Q: The target is 3-hydroxylacyl-ACP dehydratase from Pseudomonadota, and its partner is an 89-residue minibinder.

Target: MALNRDAIAALIPHEGTMCLLSEVERYDDRSIVCRATSHRLRSNPLRIEDRLPALAGIEYAAQALAAHCALVDAGAASGRRRGLLAGARNVTLNVDRLDDVAGPLTVRVERLVADAPRLLYGFVINDGARELLSGRVAVVLSGHDER

Starting binder: MKKKKTVDEILQEAFEKLKKARDEYRKGMSDEEWLDKVEKNEPLNFEKLVKRIKKVLKILFKQMNKYISDKALDRFAEIMAASTFPGFK

Predicted starting complex, target first:
């Protein structure tokens, strides 16, 4: 059930350094746990003046969500586009930046509502010891078709 | 003279300023009601919000003499729009 970065890159439309996840640790029909080390990379395209703002964590969650949909849906949600992030609410930031977090990020997303074309996921990102950020993200499948 | 703010502080302050209006508009709104509004809201309105946020961020980063790439600007503007939408008029 573990998938490496190359396998993730095949599941989601993000290329090169925009593929932020390193590994799918585990998944089931409702949730996925991914790991990432790209927050430590100077080549991370979301860095601004060599700092990775904590809001970038929402992109990590969006990519984990896309990977989950590709793995568990009958291909209907595969090939997701940039419109995956149609909404977010209840976002809590417990840090101001991610680039100085020493260990891998653990990105867990859980499907809360699956009422096509609407999907709602809860997400939590931690470093193994503390929660860095959390929230909910929404996707509307018919609302976006772009990369 | 420009303020001594980090880029993460600039983004966080912009995010927090939008939070007050967003939280008031969304008060008492269930996840299902929110999803309905997200789905039914005109895509043009979301794109207009992204464009507005990008313009504001460009001005802020320029005033602070901070560089932001087009990729980062686009993505953070979309993240902020998603976090705000629907949440003000």
């Amino acid at each position: 059930m573990a998938l490496n970065r190359d396998a993730i890159a095949a599941l989601i439309p993000h290329e090169g350094t925009m593929c932020l996840l390193s590994e799918v640790e585990r998944y089931d029909d409702r949730s996925i746990v991914c790991r990432a080390t790209s927050h430590r990379l100077r080549s991370n395209p979301l860095r601004i003046e060599d700092r990775l703002p904590a809001l970038a964590g929402i992109e990590y969650a969006a990519q984990a969500l896309a990977a989950h949909c590709a793995l568990v849906d009958a291909g209907a949600a595969s090939g997701r586009r940039r419109g995956l992030l149609a909404g977010a609410r209840n976002v809590t930031l417990n840090v101001d930046r991610l680039d100085d977090v020493a260990g891998p990020l653990t990105v867990r997303v859980e499907r809360l509502v699956a009422d096509a074309p609407r999907l709602l996921y809860g997400f939590v990102i931690n470093d193994g010891a503390r929660e860095l950020l959390s929230g909910r993200v929404a996707v509307v499948l018919s609302g976006h078709d772009e990369r | 003279m420009k303020k001594k703010k980090t880029v993460d502080e600039i983004l966080q302050e912009a995010f927090e300023k939008l939070k007050k209006a967003r939280d008031e508009y969304r008060k008492g709104m269930s996840d299902e009601e929110w999803l309905d509004k997200v789905e039914k809201n005109e895509p043009l309105n979301f794109e207009k919000l992204v464009k507005r946020i990008k313009k504001v961020l460009k001005i802020l980063f320029k005033q602070m003499n901070k560089y932001i790439s087009d990729k980062a600007l686009d993505r953070f503007a979309e993240i902020m729009a998603a976090s705000t939408f629907p949440g003000f008029k």

What is the site like?

A: The target offers a hydrophobic patch around Leu46, Ile48, Pro53 and Leu55, bordered by Glu49, Arg51 and Glu59. The site continues along the strand from Leu84 to Arg89, toward Arg118 and Arg136. All structures and binding effects here are computed predictions, not measurements.

Q: Call the best binder so far the template, beginning with this one. Do the binder swaps Leu35Ile and Glu78Met give the target a stronger partner?

A: No, a predicted equivalent, so the template stays. Ile35 gives up leucine's packing against target Val113 and Leu120, while Met78 only grazes target Leu85. Three hydrogen bonds to the target strand disappear, but binder Phe88 now meets target Arg118 and Leu120, perhaps compensating.

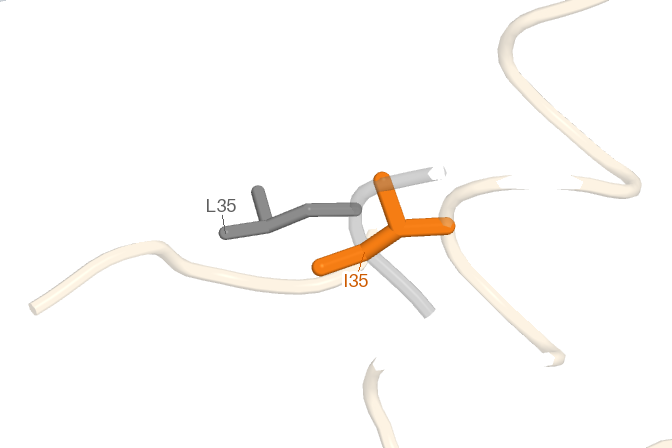
Leu35Ile is shown with the old binder overlaid on the new pose, old side chain gray and new orange, with no target residue (otherwise blue) near enough to draw. In every panel, a dashed line is a polar contact in that particular model; a bond that most other predictions lack is treated as absent in the text.

Q: Rate Leu35Glu with Arg75Lys: helps, hurts or neutral?

A: Hurts badly, by prediction. In the template, Leu35 lies against hydrophobic target side chains and Arg75 forms a salt bridge with target Glu59. Burying a charge may be costly, but the variant cannot be placed reliably.

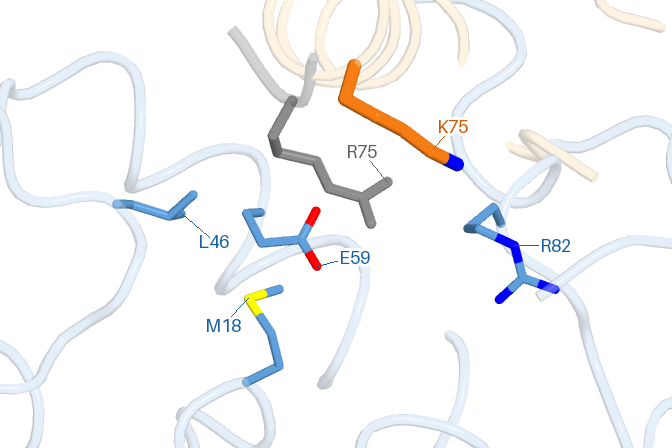
Arg75Lys is overlaid on the earlier pose, beside target Met18, Leu46, Glu59 and Arg82.

Q: Does the Val7Ile, Phe15Leu design lose or gain affinity?

A: Neither is predicted, and the template stands. Ile7 keeps valine's contacts with target Ile48, Glu49 and Arg51 and adds Pro53. Leu15 holds target Leu55 but releases Val91. Both swaps preserve hydrophobic character, which may explain the tolerance.

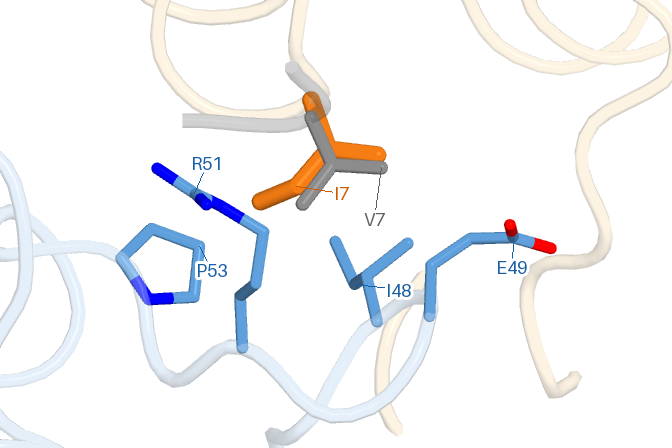
Val7Ile appears with target Ile48, Glu49, Arg51 and Pro53.

Q: Do Phe76Leu and Glu78Gly make a stronger partner?

A: No, a weaker one is predicted. The binder's third helix sets Phe76 among target Leu46, Ile48, Pro53, Leu55 and Ala56, whereas leucine reaches only Ile48, probably underfilling the patch. Binder position 78 has no steady contact either way, though glycine could loosen the helix.

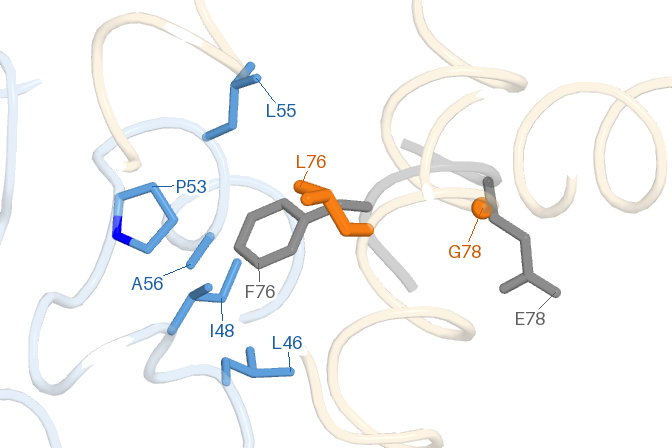
Phe76Leu and Glu78Gly are shown with target Leu46, Ile48, Pro53, Leu55 and Ala56.

Q: Does Lys66Asn with Ala82Asn help or hurt?

A: It hurts modelled binding greatly. Asn66 still touches target Glu49, without lysine's salt bridge. Binder Ala82 nestles against target Leu85 and Gly87 and pairs backbone to backbone with Ala88, while asparagine touches only Ala86. The larger side chain may prevent that close approach.

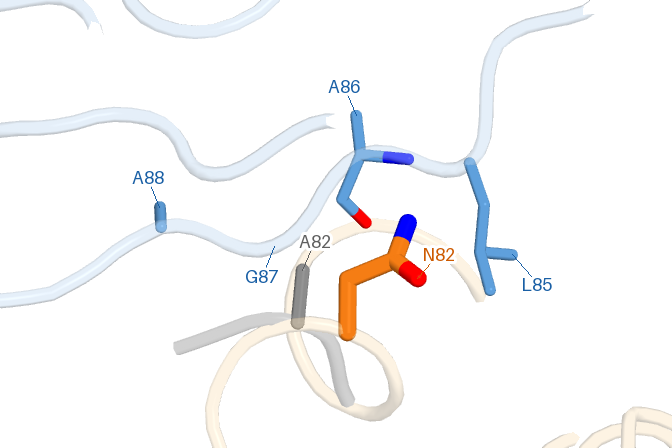
Ala82Asn is shown beside target Leu85, Ala86, Gly87 and Ala88.

Q: Is affinity lost or gained with Val7Arg and Asp36Ser?

A: Predicted affinity is lost. Arg7 trades valine's packing for a glancing contact with target Glu49, and a long positive side chain may sit poorly beside target Arg51. Binder position 36 brushes target Arg118 before and after.

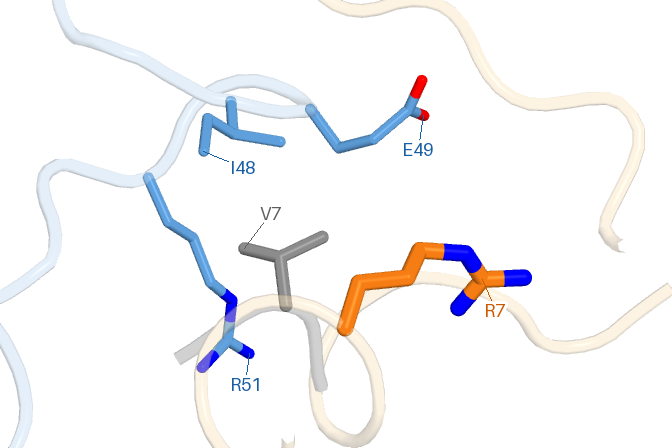
Val7Arg appears with target Ile48, Glu49 and Arg51.

Q: Does the target get a stronger partner from Val7His and Phe46Val?

A: No, a far weaker one is predicted, with no dependable pose. Histidine may fit badly against the target loop where valine rests, but the design also removes binder Phe46, which skims target Leu85 and Ala86.

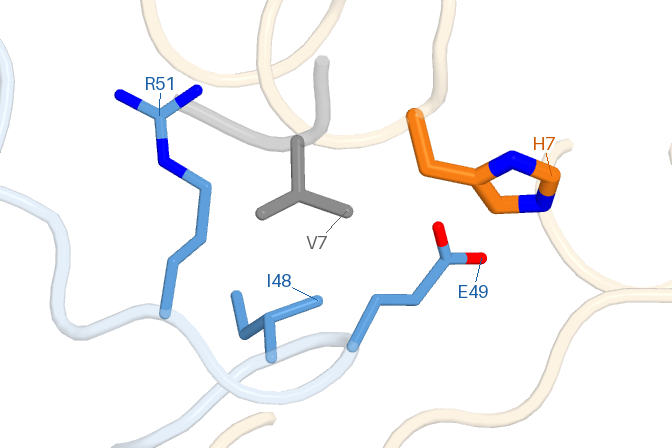
Val7His is drawn with target Ile48, Glu49 and Arg51.

Q: How do Asp36Lys and Phe76Arg rate?

A: They hurt severely in the prediction, and the binder's placement is uncertain. Arginine plausibly brings charge into the hydrophobic patch that phenylalanine fills, while Lys36 could repel target Arg118.

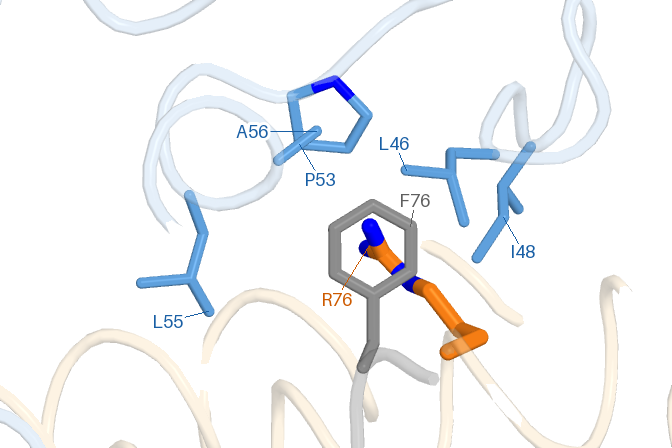
Phe76Arg is shown with target Leu46, Ile48, Pro53, Leu55 and Ala56.

Q: Does the Asp8Ala, Val38Tyr design gain or lose affinity?

A: It loses computed affinity. Ala8 cannot keep aspartate's salt bridge to target Arg51, and bulky Tyr38 hardly meets target Ala86, where valine packs. The pose shifts, and either swap could be responsible.

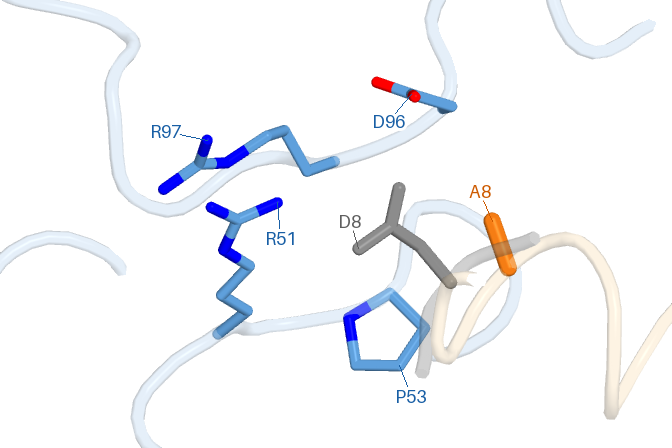
Asp8Ala appears with target Arg51, Pro53, Asp96 and Arg97.

Q: Is the binder a stronger partner with Asp31Trp and Ile79Val?

A: No, it is expected to be much weaker. Asp31, on the binder's second helix, bridges to target Arg89 and Arg136, while tryptophan just rests against Ala138. Val79 retains the contact with target Ile58, so the lost charge pairing is the likelier cause.

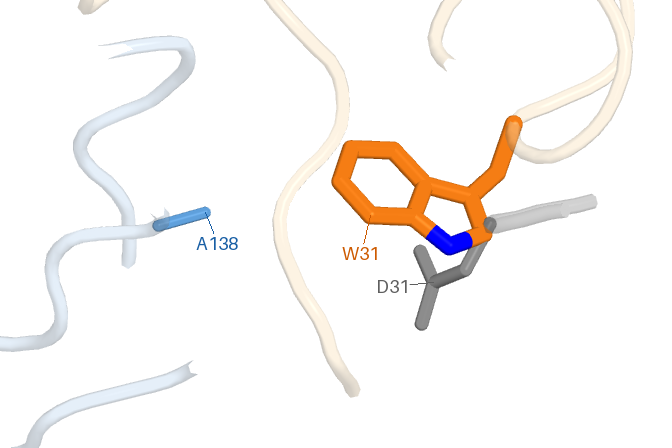
Asp31Trp is shown near target Ala138, with the old binder overlaid on the new pose.

Q: Rate Val7Pro with Lys66Leu: helps, hurts or neutral?

A: Helps, by prediction, and this design becomes the template. Pro7 meets target Ile48, Glu49 and Arg51 just as valine does. Leu66 stays against target Glu49 but gives up the salt bridge. The contacts don't explain the gain, although proline often suits the start of a helix, where this one sits.

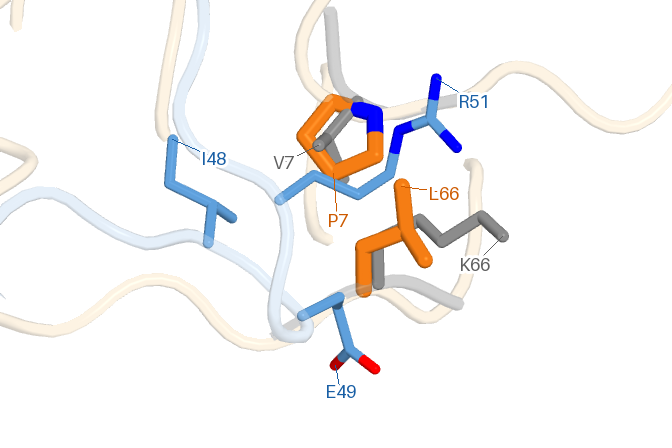
Val7Pro and Lys66Leu appear with target Ile48, Glu49 and Arg51.

Q: Against that template, do Asp8Glu and Ile79Met lose or gain affinity?

A: Neither, as modelled, so they are not kept. Glu8 preserves the salt bridge to target Arg51 and also reaches Arg97. Met79 extends from target Ile58 to Ala56 and Glu59, with no evident net benefit.

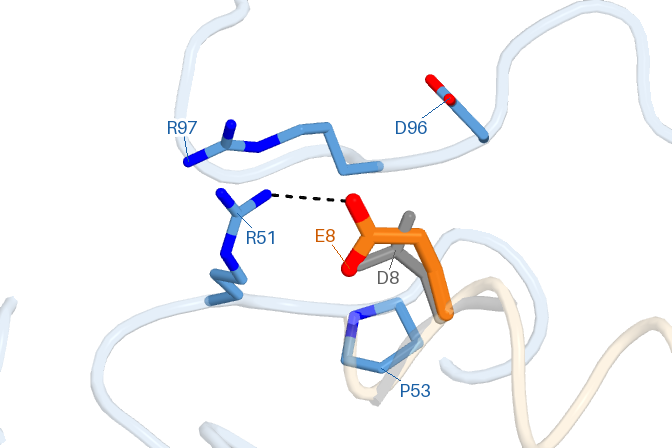
Asp8Glu is drawn with target Arg51, Pro53, Asp96 and Arg97.

Q: Do Leu11Ile and Gln12Glu yield a stronger partner?

A: No, a weaker one in the prediction. Binder position 11 moves from target Pro53 to Ile48 and Leu55, while position 12 stays on target Leu93. Isoleucine's branching may alter the first helix's seating, or the new charge may be unwelcome near target Asp96.

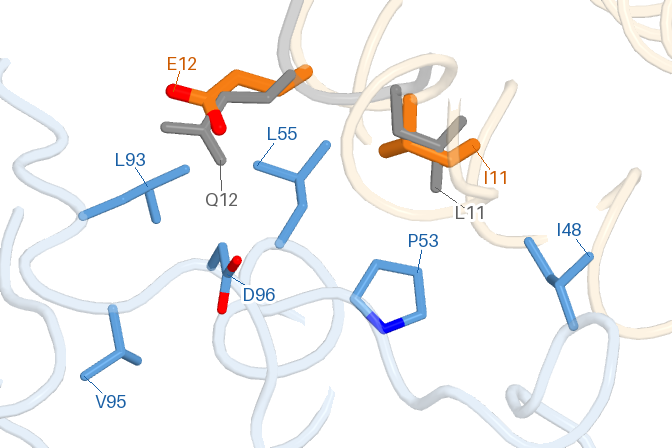
Leu11Ile and Gln12Glu appear with target Ile48, Pro53, Leu55, Leu93, Val95 and Asp96.

Q: Are Phe15Trp and Trp34Phe helpful, harmful or neutral?

A: Neutral for predicted binding, leaving the template unchanged. Trp15 adds target Leu93 to Leu55 and Val91. Phe34 loses all of tryptophan's steady contacts, including those along target Gly87 to Arg89. The effects may cancel, or both may be small.

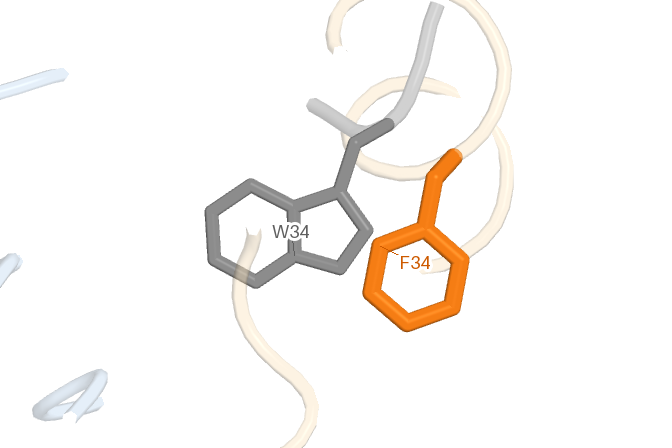
Trp34Phe is shown with the old binder overlaid on the new pose and no target residue near enough to draw.

Q: Which way does affinity go with Arg26Ala and Glu42Ala?

A: Predicted affinity rises, and both swaps join the template. Ala26 forfeits a hydrogen bond to the backbone of target Ala88 but removes a positive charge near target Arg89. Ala42 lightly touches target Leu84, Ala86 and Val140, where glutamate has no steady contact, and binder Phe46 now packs against Leu84. Less repulsion and closer packing may both contribute.

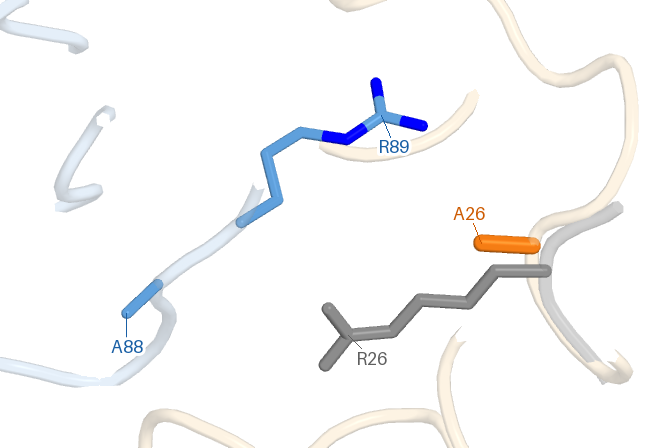
Arg26Ala is shown beside target Ala88 and Arg89.

Q: Do Glu39Met and Ala72Arg give the target a stronger partner?

A: No, a far weaker one is computed. Met39 loses the salt bridge to target Arg118. Arg72 hydrogen-bonds to the backbone of target Pro45 and Arg47, where alanine simply touches Leu46, yet packing is lost elsewhere. The missing charge pair or the added bulk may outweigh those new bonds.

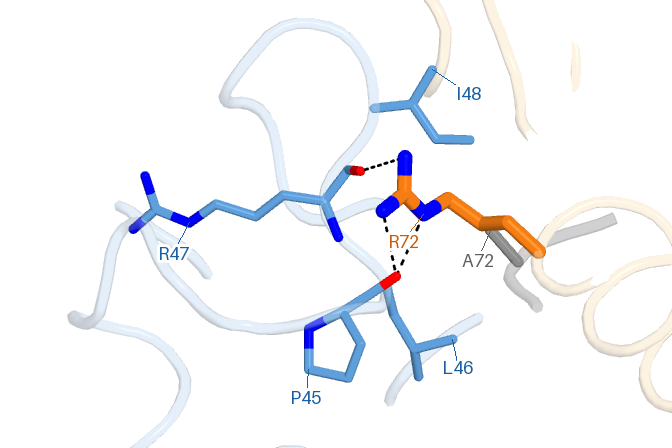
Ala72Arg appears with target Pro45, Leu46, Arg47 and Ile48.

Q: How does Val38Gln with Phe46Tyr rate?

A: It hurts predicted binding. Gln38 still meets target Ala86, while Tyr46 keeps target Leu84 but loses Ala86. Both add polar groups against a nonpolar stretch of strand, which probably suits them poorly.

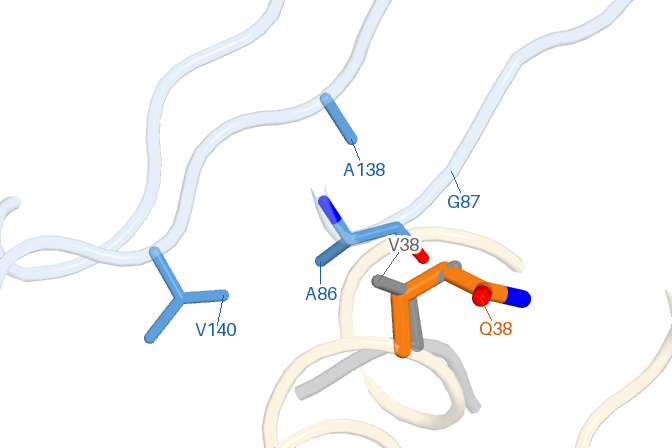
Val38Gln is drawn with target Ala86, Gly87, Ala138 and Val140.

Q: Does the Leu11Pro, Tyr67Leu design lose or gain affinity?

A: It loses a great deal, by prediction. The contacts say little, since Pro11 still touches target Pro53 and Leu67 keeps the backbone hydrogen bond to target Glu49. Proline lacks an amide hydrogen, so this far into the first helix it may disrupt the fold.

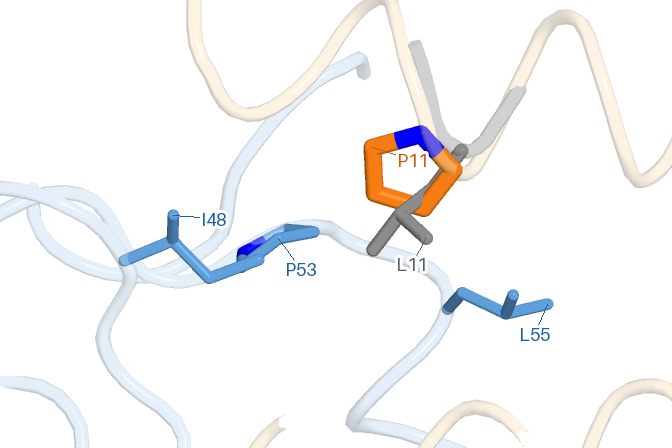
Leu11Pro appears with target Ile48, Pro53 and Leu55.

Q: Do Asp8Glu and Leu66Tyr make a stronger partner?

A: No, an equivalent one as modelled, so the template stays. Glu8 again holds the salt bridge to target Arg51, and Tyr66 lies against target Glu49 as leucine does.

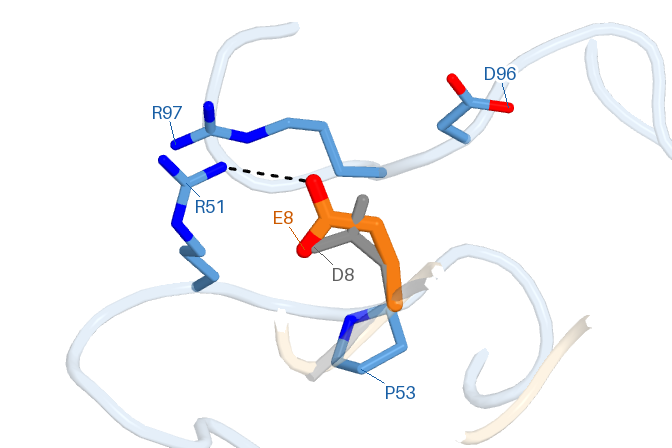
Asp8Glu is shown beside target Arg51, Pro53, Asp96 and Arg97.

Q: Which design is best overall?

A: The one carrying Val7Pro, Arg26Ala, Glu42Ala and Lys66Leu. It is predicted to bind far better than the start, with a confidently modelled interface.

Final binder: MKKKKTPDEILQEAFEKLKKARDEYAKGMSDEEWLDKVEKNAPLNFEKLVKRIKKVLKILFKQMNLYISDKALDRFAEIMAASTFPGFK

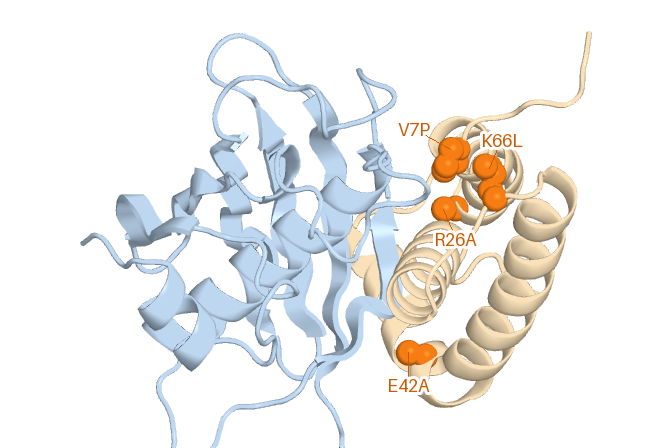
The final complex shows the target in pale blue and the binder in pale orange, with side chains changed from the start as orange spheres.

Q: What does this target want from a binder?

A: The swaps come in pairs, so individual roles are inferred. At the hydrophobic patch, the predictions favor a binder with aromatic Phe76, leucine at 11 and a compact nonpolar residue at 7, notably proline together with Leu66. Along the target strand, they favor alanine at binder positions 26, 42 and 82, with nonpolar Val38 and Phe46. They also favor acids facing the target's arginines: binder Asp8 or Glu8 for Arg51, Asp31 for Arg89 and Arg136, and Glu39 for Arg118.

The predictions disfavor binders with charge at 35 or 76, arginine or histidine at 7, bulk at 38, 72 or 82, or proline within the first helix at 11.